# Interface edits in a minibinder against a CBS domain-containing protein

Target, a CBS domain-containing protein from Dadabacteria bacterium: MIGNIKIKEIMTTDVMSVHDSENLSVVAKIFRENPIHHVPVLKGKRPVGIISTQDLFKLIFDFDSTDTRMLDTLLDHTYKIKDVMTDKLVIFEEESTLKDAAKILSDSSLHSIMVVNSKGDLTGIVTTTDLMRFLYKNIE

Starting minibinder: SLKEVLVEHMSKVDGLPKEDAEEIVSELIKSAKKPGEESTLNQILFAIIENRSYLKKKIGSLDEKEVYHYLVDNIEEIEALAEQ

Co-folded model of the target and the binder:
């Protein structure tokens, strides 16, 4: 059954992340340079939050800036990562199932699941996009 | 393609004809492009911020904030469609 597939088989493992002590402009740089939509925030190797493109872009619309350098300075002066990140995380272990992941993402406003190993270290992320891509590839 | 998907989604904004959406998307892609690279949706969204005066003039009676928020609220859908 497709629902019994382990989330470690579908998760994104090359996860770009930031440390909770870094500047918010580092997150903006990651989004500017990569076609990704979620950046985990770590303390050590443990996920403590997540920042989405939606979170960042909603913050920056009202800045009167036409220069990347001014935008970065305004972000870093105005916000700390801890104040922007979502800290209500859904955390699954690698052996969790696709069915469980799909249920959580379908029933909530959350768009991503953090995947951890037995030590609690981040090993992957499963997004709504990951699920859509997997389902599309496996419909036949 | 990202351009085709963006034009389709932007034309769903009230009162924005498809040819106006095509012109706007083309200008944003030009603004966002690094030489030799294809633009990502994230780069387009940054370009919107950097060019909001142009958008305000070009969109006219529409609210450029509404266009921006539509794209932001639908980022993952747009990216998924563009990959098809």
């Amino acid at each position: 059954m497709i629902g019994n597939i382990k989330i470690k088989e579908i998760m994104t493992t090359d996860v770009m992340s930031v440390h909770d002590s870094e500047n918010l402009s580092v997150v903006a740089k990651i989004f500017r340079e990569n076609p990704i939509h979620h950046v985990p925030v770590l303390k050590g190797k443990r996920p403590v939050g997540i920042i989405s493109t939606q979170d960042l872009f909603k913050l920056i619309f009202d800045f009167d800036s036409t220069d990347t350098r001014m935008l970065d300075t305004l972000l870093d002066h105005t916000y700390k990562i801890k104040d922007v990140m979502t800290d209500k995380l859904v955390i699954f272990e690698e052996e969790s199932t696709l069915k469980d992941a799909a249920k959580i993402l379908s029933d909530s406003s959350l768009h991503s699941i953090m995947v951890v190993n037995s030590k609690g270290d981040l090993t992957g992320i499963v997004t709504t996009t990951d699920l859509m891509r997997f389902l599309y590839k496996n419909i036949e | 393609s990202l351009k085709e998907v963006l034009v389709e989604h932007m034309s769903k904004v009230d009162g924005l004809p498809k040819e106006d959406a095509e012109e706007i998307v083309s200008e944003l892609i030009k603004s966002a492009k690094k030489p030799g690279e294809e633009s990502t949706l994230n780069q387009i969204l940054f370009a919107i911020i950097e060019n909001r005066s142009y958008l305000k003039k070009k969109i006219g009676s529409l609210d450029e904030k509404e266009v921006y928020h539509y794209l932001v609220d639908n980022i993952e859908e747009i990216e998924a469609l563009a990959e098809q």

All structures and outcomes below were predicted computationally, and none was measured in an experiment.

## Binder helix 3 and the surface around target Arg32

Variant 1, Phe46→Trp/Ile49→Leu/Val72→Ile, was predicted to be damaging relative to the starting binder, which remained the running best. In helix 3, binder Phe46 had lain against target Ala28, Phe31, Arg32, Phe57, Ile60 and Leu71. Tryptophan lost Ala28, Phe31 and Phe57, suggesting that its larger ring fitted this mostly hydrophobic pocket poorly. Target Arg32 also lost its bonds to binder Gln43 and Glu50. The two aliphatic edits preserved their contacts.

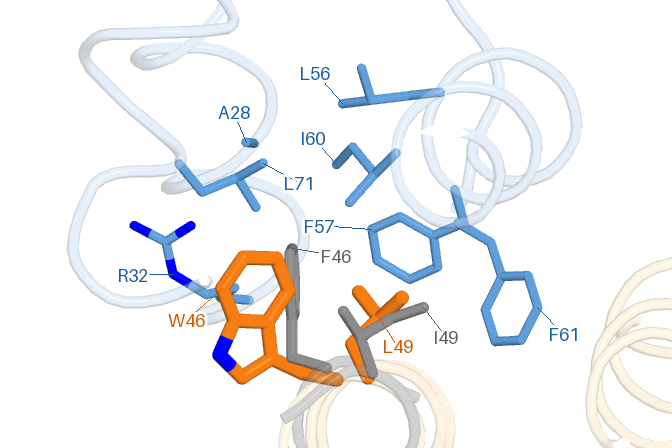
Phe46→Trp/Ile49→Leu near target Arg32, Phe57 and Ile60, with old side chains gray, new ones orange and target residues blue. Only one of the repeated predictions is pictured each time, with dashes for its possible hydrogen bonds; a bond that most other predictions lack is treated as absent in the text.

Variant 2, Phe46→Leu/Glu50→Ile/Tyr68→Trp, was predicted to be severely damaging. No reliable complex emerged, so any explanation is inferred: leucine would fill less of the pocket, and isoleucine could not keep binder Glu50's salt bridge to target Arg32.

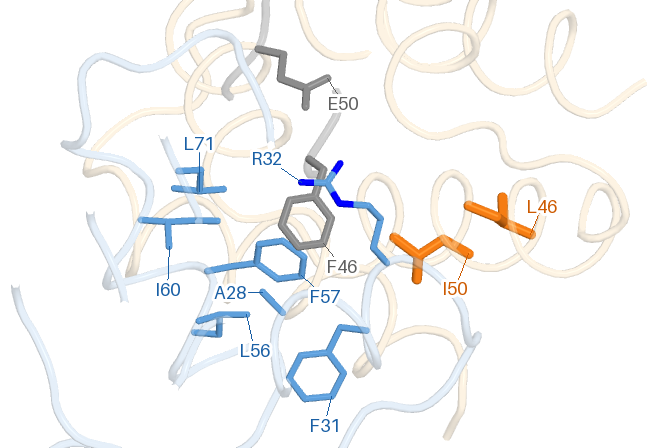
Phe46→Leu/Glu50→Ile overlaid on the earlier pose, near target Phe31, Arg32 and Phe57.

Severe damage was also predicted for variant 3, Asn42→Ser/Phe46→Leu/Glu76→Met. Its placement was uncertain. Binder Asn42 had hydrogen-bonded to the backbone of target Phe31, Asn34 and Ile36, a network that serine was probably too short to span.

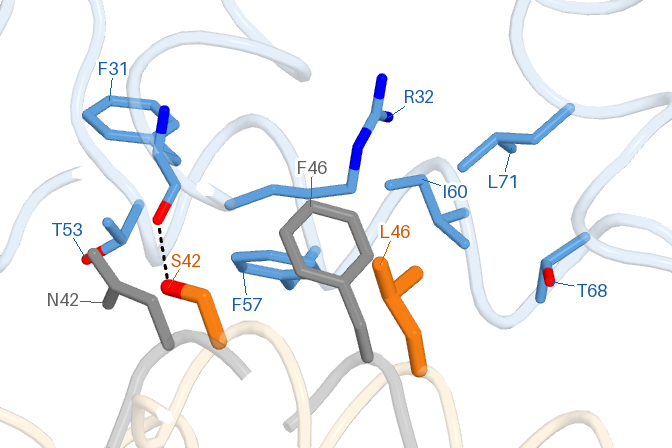
Phe46→Leu/Asn42→Ser beside target Phe31, Arg32 and Phe57.

Variant 4 combined Phe46→Asp/Glu50→Ile/Tyr68→His/Ile75→Leu and was predicted to be strongly damaging. It gave no dependable structure, but burying a carboxylate in the hydrophobic site of binder Phe46 would be expected to be costly.

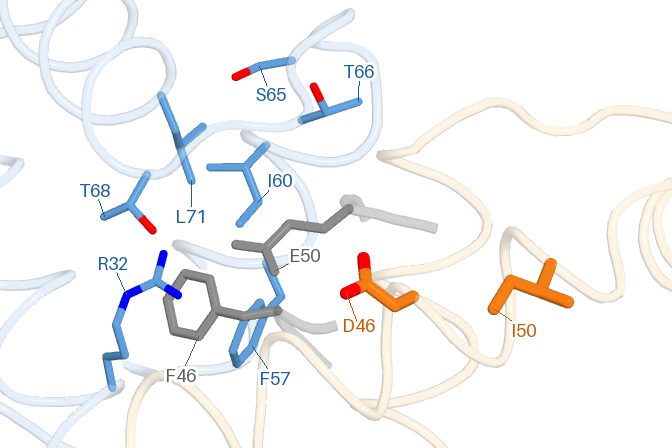
Phe46→Asp/Glu50→Ile overlaid on the earlier pose, near target Arg32, Ile60 and Leu71.

## Binder helices 3 and 4 along target His37, Phe57 and Phe61

For variant 5, Lys65→Arg/Val72→Ile/Glu76→Asn/Glu79→Lys, the predicted effect was damaging. In helix 4, binder Arg65 gained a salt bridge to target Asp62, and binder Lys79 met target His37. These gains were apparently outweighed by losses: binder position 76 gave up target His37 and a hydrogen bond to Thr129, and binder Asp73 lost its salt bridge to target Lys58.

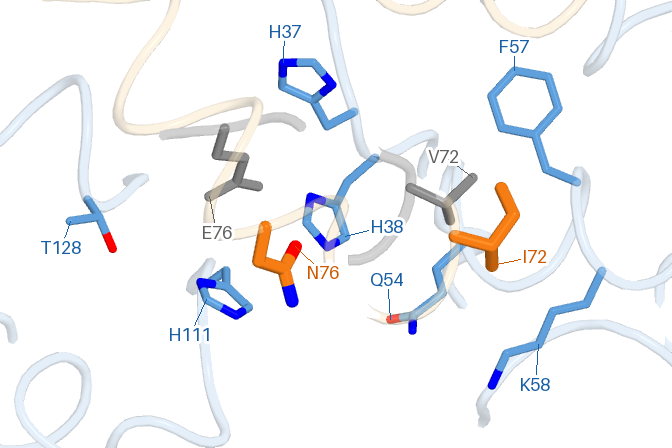
Val72→Ile/Glu76→Asn with target His37, Gln54 and Lys58.

Variant 6, Glu50→Leu/Glu64→Arg/Ile75→Phe/Glu79→Gln, was predicted to be highly damaging. The binder could not be placed reliably. Possible causes included losing the charge opposite target Arg32 and crowding target His37 and Thr53, where binder Ile75 had rested.

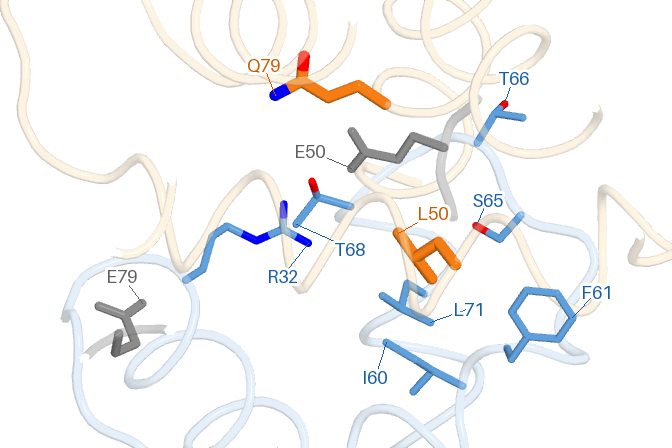
Glu50→Leu/Glu79→Gln overlaid on the earlier pose, with target Arg32, Ser65 and Thr66.

In variant 7, Leu45→Glu/Arg52→Ala/Tyr68→Ser was predicted to be severely damaging. Although the complex was unresolved, the edits removed the side chains of binder Leu45 and Tyr68, which had covered target Phe57, and of binder Arg52, which had hydrogen-bonded to the backbone of target Phe61 and Phe63.

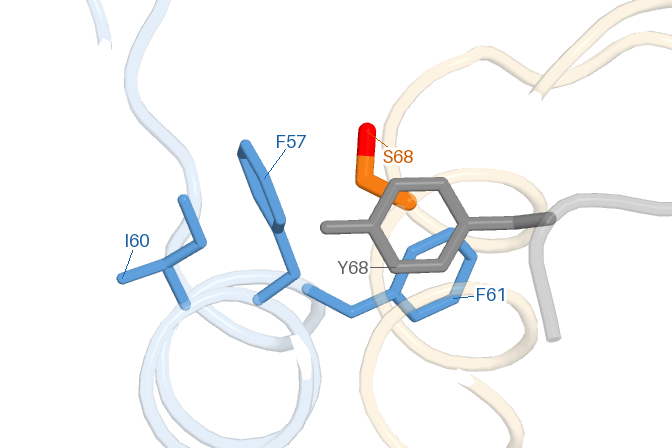
Tyr68→Ser overlaid on the earlier pose, beside target Phe57, Ile60 and Phe61.

Variant 8, Leu45→Thr/Glu50→Met/Ile75→Tyr, was likewise predicted to be strongly damaging. There was no trustworthy pose to interpret. Threonine may have offered too little hydrophobic surface to target Phe57, and tyrosine too much bulk beside target His37.

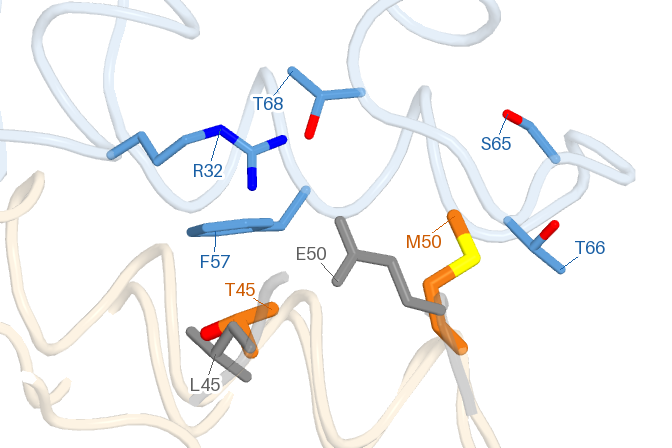
Glu50→Met/Leu45→Thr overlaid on the earlier pose, near target Arg32 and Phe57.

Variant 9, Arg52→Lys/Ser53→Lys/His69→Tyr, was predicted to be advantageous and became the running best. Binder His69 had made no lasting contact, whereas tyrosine lay against target Lys58 and Phe61 and hydrogen-bonded to the Lys58 backbone. Binder Lys52 kept arginine's hydrogen bonds and added packing against target Phe61, while binder Lys53 found no stable partner. Fuller coverage of Phe61 plausibly offset the loss of binder Glu50's salt bridge, although no edit was tested alone.

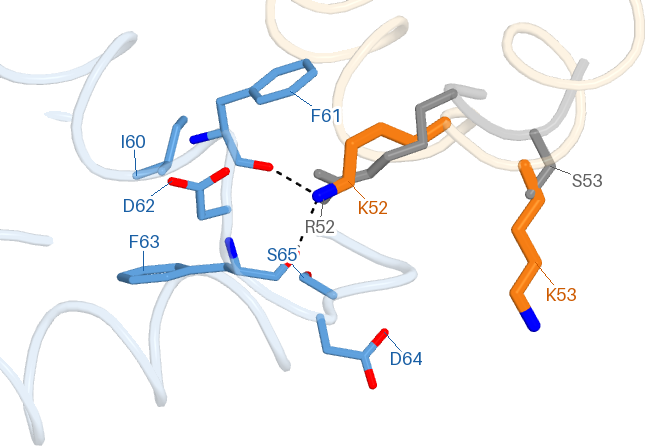
Arg52→Lys/Ser53→Lys near target Phe61, Phe63 and Asp64.

Against this new running best, variant 10, Thr40→Ser/Glu64→His/Glu79→Trp, was predicted to be highly damaging. Binder Glu79's hydrogen bond to target His37 gave way to tryptophan packing against Pro35 and His37, and binder Tyr69 lost its hydrogen bond. Added packing, including binder His64 against target Phe61, seemed a poor substitute for these polar contacts.

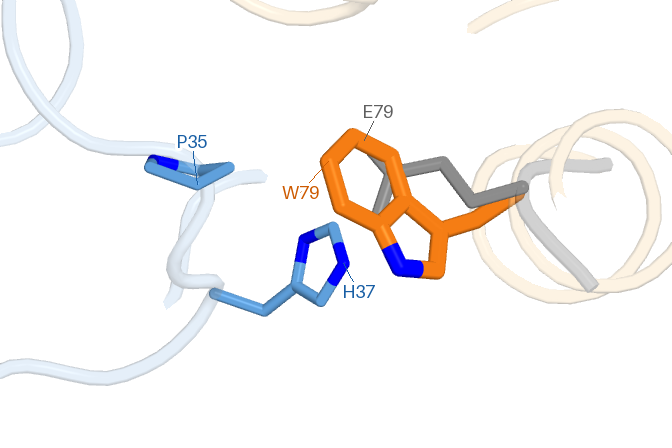
Glu79→Trp beside target Pro35 and His37.

## The hydrophobic center around target Phe57

The prediction for variant 11, Leu45→Val/Phe46→Tyr/Glu76→Trp, was a damaging effect. Binder Tyr46 retained only target Arg32 and Ile60, suggesting that the pocket did not readily accept a hydroxyl. Binder Val45 still reached target Phe57, and new packing of binder Trp76 against target His37, His38 and Gln54 did not rescue the variant.

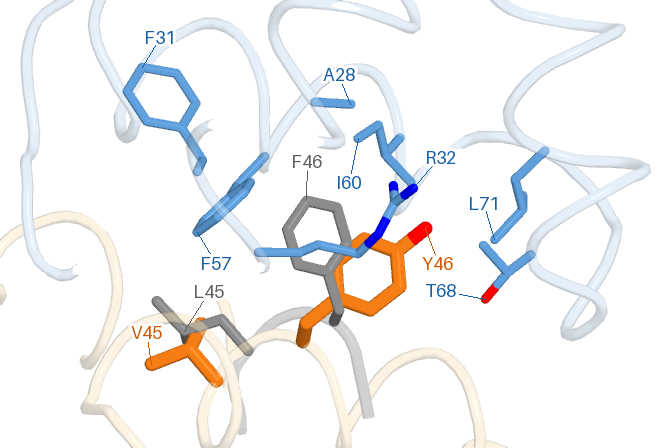
Phe46→Tyr/Leu45→Val with target Phe31, Arg32, Phe57 and Ile60.

Variant 12, Phe46→Thr/Tyr68→Phe/Val72→Phe/Ile75→Met, was predicted to be damaging. The small binder Thr46 reached only target Arg32, and binder Phe68 lost target Phe57. Binder Phe72 and Met75 extended to target Phe61 and Gln54, respectively, perhaps partly compensating for the vacated pocket.

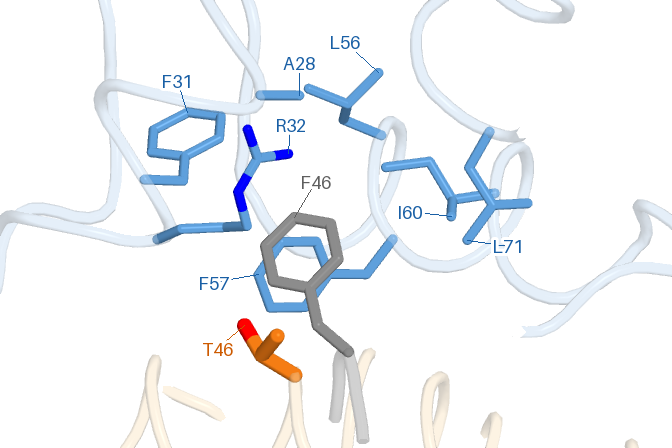
Phe46→Thr among target Ala28, Phe31, Arg32 and Phe57.

Severe damage was predicted for variant 13, Leu45→Phe/Ile49→Val/Tyr68→Leu/Glu79→Pro. Binder positions 45 and 49 kept their partners, but Leu68 lost both the packing and the hydrogen bond that tyrosine had made with target Phe57. Proline removed the hydrogen bond to target His37 and may also have disturbed binder helix 4.

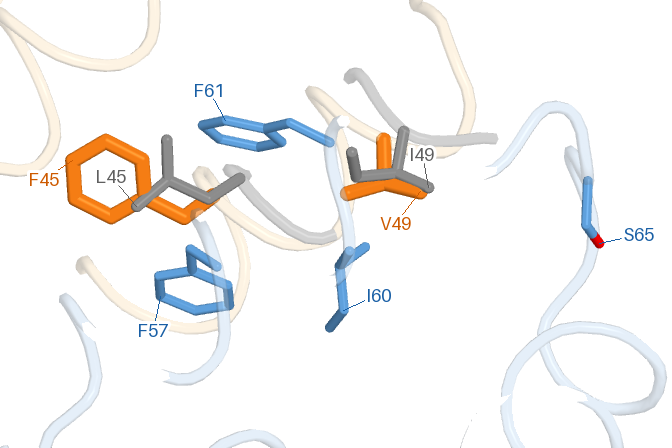
Ile49→Val/Leu45→Phe near target Phe57, Ile60 and Phe61.

Variant 14 carried Leu45→Phe/Phe46→Tyr/Val72→Ile/Glu79→Arg and was predicted to be strongly damaging. Binder Tyr46 again lost target Ala28, Phe31 and Leu71, and binder Tyr68 lost its hydrogen bond. Binder Arg79 bonded to the backbone of target Pro35 but brought a positive charge near target Arg133, a likely source of repulsion.

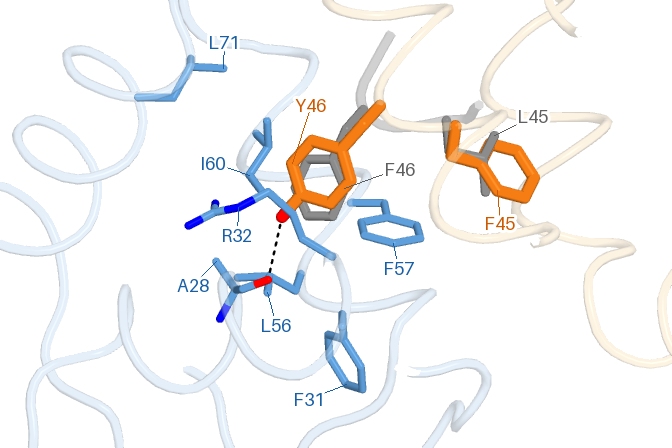
Phe46→Tyr/Leu45→Phe beside target Arg32, Phe57 and Ile60.

With Asn42→Leu/Gln43→Glu/Lys52→Ile/Glu76→Lys, variant 15 was predicted to be severely damaging. No credible binding arrangement was found. Aliphatic side chains at binder positions 42 and 52, and glutamate at 43, would all lack the donors that had probably anchored helix 3 to the target backbone.

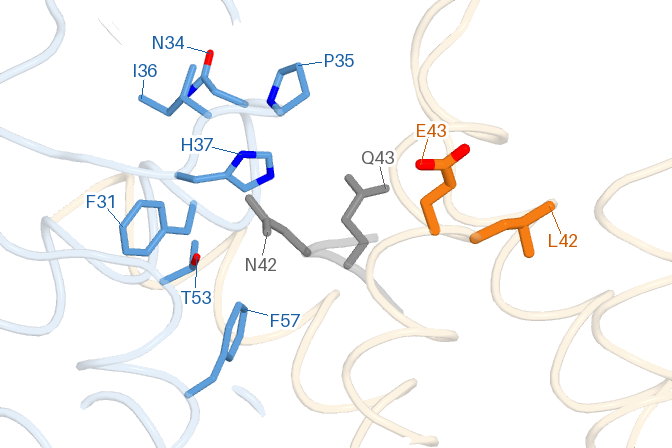
Asn42→Leu/Gln43→Glu overlaid on the earlier pose, near target Phe31, Asn34 and Ile36.

Variant 16, Leu45→Gln/Lys65→Arg/Tyr68→Val/Ile75→Leu, was predicted to be highly damaging. Binder Gln45 and Arg65 kept their predecessors' partners. However, binder Val68 no longer reached target Phe57, and binder Leu75 withdrew from target His37 and Thr53, suggesting looser packing along helix 4.

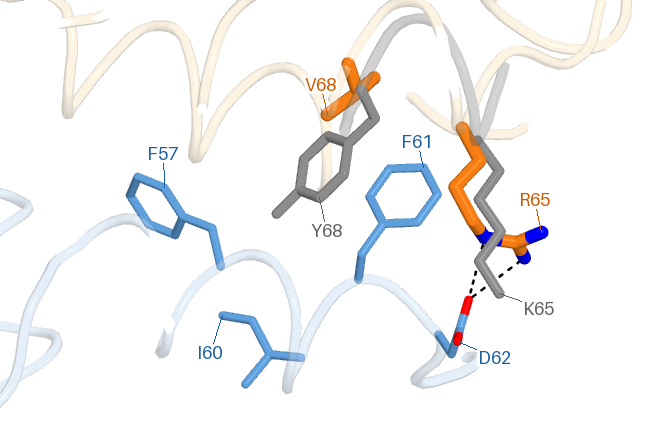
Tyr68→Val/Lys65→Arg with target Phe57, Phe61 and Asp62.

## The target loop from Phe63 to Asp67

Variant 17, Ile49→Trp/Glu50→Asn/Tyr69→Thr/Glu79→Tyr, was predicted to be strongly damaging. Binder Trp49 left target Phe61 and spread over the loop, but binder Asn50 only grazed the loop and lost glutamate's hydrogen bond to target Thr68. Binder Thr69 gave up tyrosine's hold on target Lys58 and Phe61, and the hydrogen bond from binder position 79 shifted from target His37 to Thr53. The losses apparently outweighed the new loop contacts.

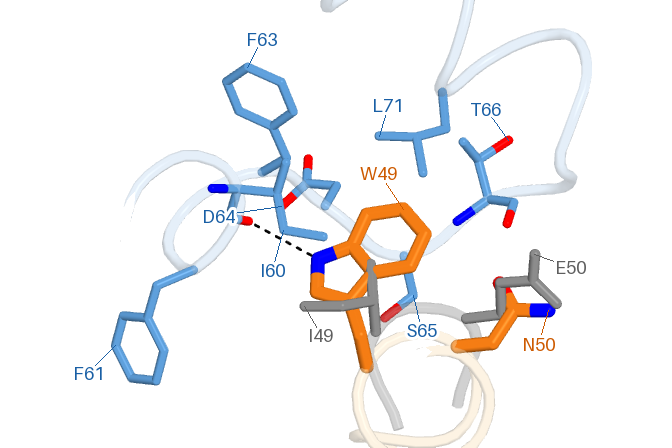
Ile49→Trp/Glu50→Asn near target Ile60, Phe63, Ser65 and Thr66.

Variant 18, Ile48→Phe/Ile49→Gln/Tyr68→Phe/Glu76→Asp, was predicted to be advantageous, and all its edits were carried forward. Binder Gln49 lost isoleucine's contact with target Phe61 but hydrogen-bonded to the backbone of Ile60, Phe63 and Asp64. The binder backbone at positions 49, 50 and 53 also bonded to target Ser65. Binder Phe68 stayed against target Phe57 and Phe61 without tyrosine's hydrogen bond, while binder Phe48 and Asp76 made little or no contact. The new polar network was a plausible cause, though the edits were not separated.

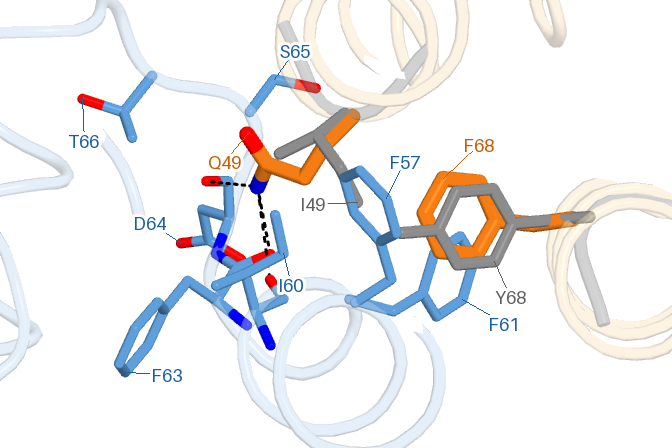
Ile49→Gln/Tyr68→Phe with target Phe57, Ile60, Phe63 and Ser65.

Variant 19, Glu50→Ser/Lys53→Arg/Asp73→Ala, was predicted to be damaging and was not retained. Binder Ser50 bonded to the backbone of target Thr66 but lost the Ser65 bond and glutamate's packing against Thr66 and Asp67. Binder Arg53 preserved its main-chain bond, while Ala73 could not form the salt bridge to target Lys58. The losses at either site may have contributed.

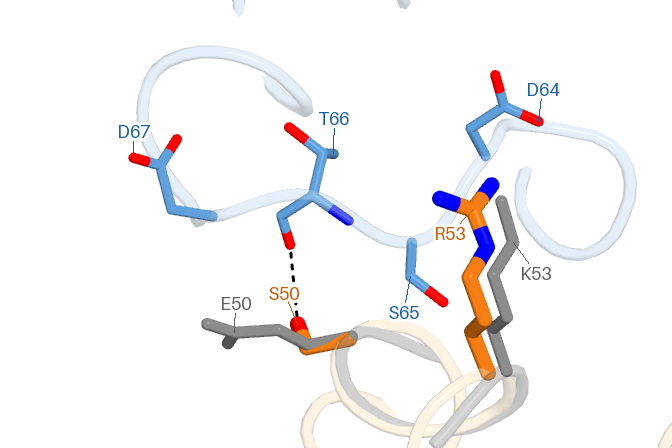
Glu50→Ser/Lys53→Arg beside target Ser65, Thr66 and Asp67.

## The whole interface

Variant 18 was the best design overall. Its accumulated edits, Ile48→Phe/Ile49→Gln/Arg52→Lys/Ser53→Lys/Tyr68→Phe/His69→Tyr/Glu76→Asp, were together predicted to be strongly advantageous over the start.

Final sequence: SLKEVLVEHMSKVDGLPKEDAEEIVSELIKSAKKPGEESTLNQILFAFQENKKYLKKKIGSLDEKEVFYYLVDNIDEIEALAEQ

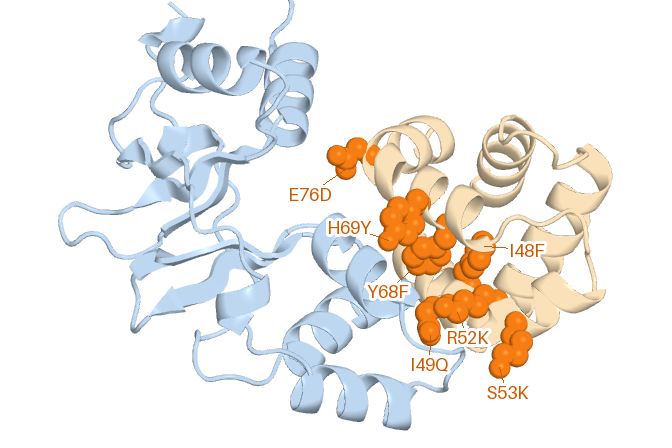
The final complex, with the target pale blue, the binder pale orange and side chains differing from the start as orange spheres.

The predictions favored a closely fitted hydrophobic center, although combined edits make each positional preference an inference. Binder Phe46 filled the pocket around target Phe31 and Ile60, and binder Leu45, Val72 and a Phe or Tyr at 68 covered target Phe57. Binder Tyr69 covered target Lys58 and Phe61, and binder Ile75 met target His37 and Thr53.

Around this center, they favored hydrogen-bond donors facing the target backbone: binder Asn42, Gln43, Gln49 and Lys52. The acidic binder residues Asp73, Glu79 and Glu83 complemented target Lys58, His37 and Arg133, respectively.

They disfavored variants that replaced binder Phe46, Leu45 or Ile75, removed the ring at 68, shortened or removed the donors at 42 and 52, or put a bulky, basic or proline residue at 79. Extra packing at the rim did not make up for such changes.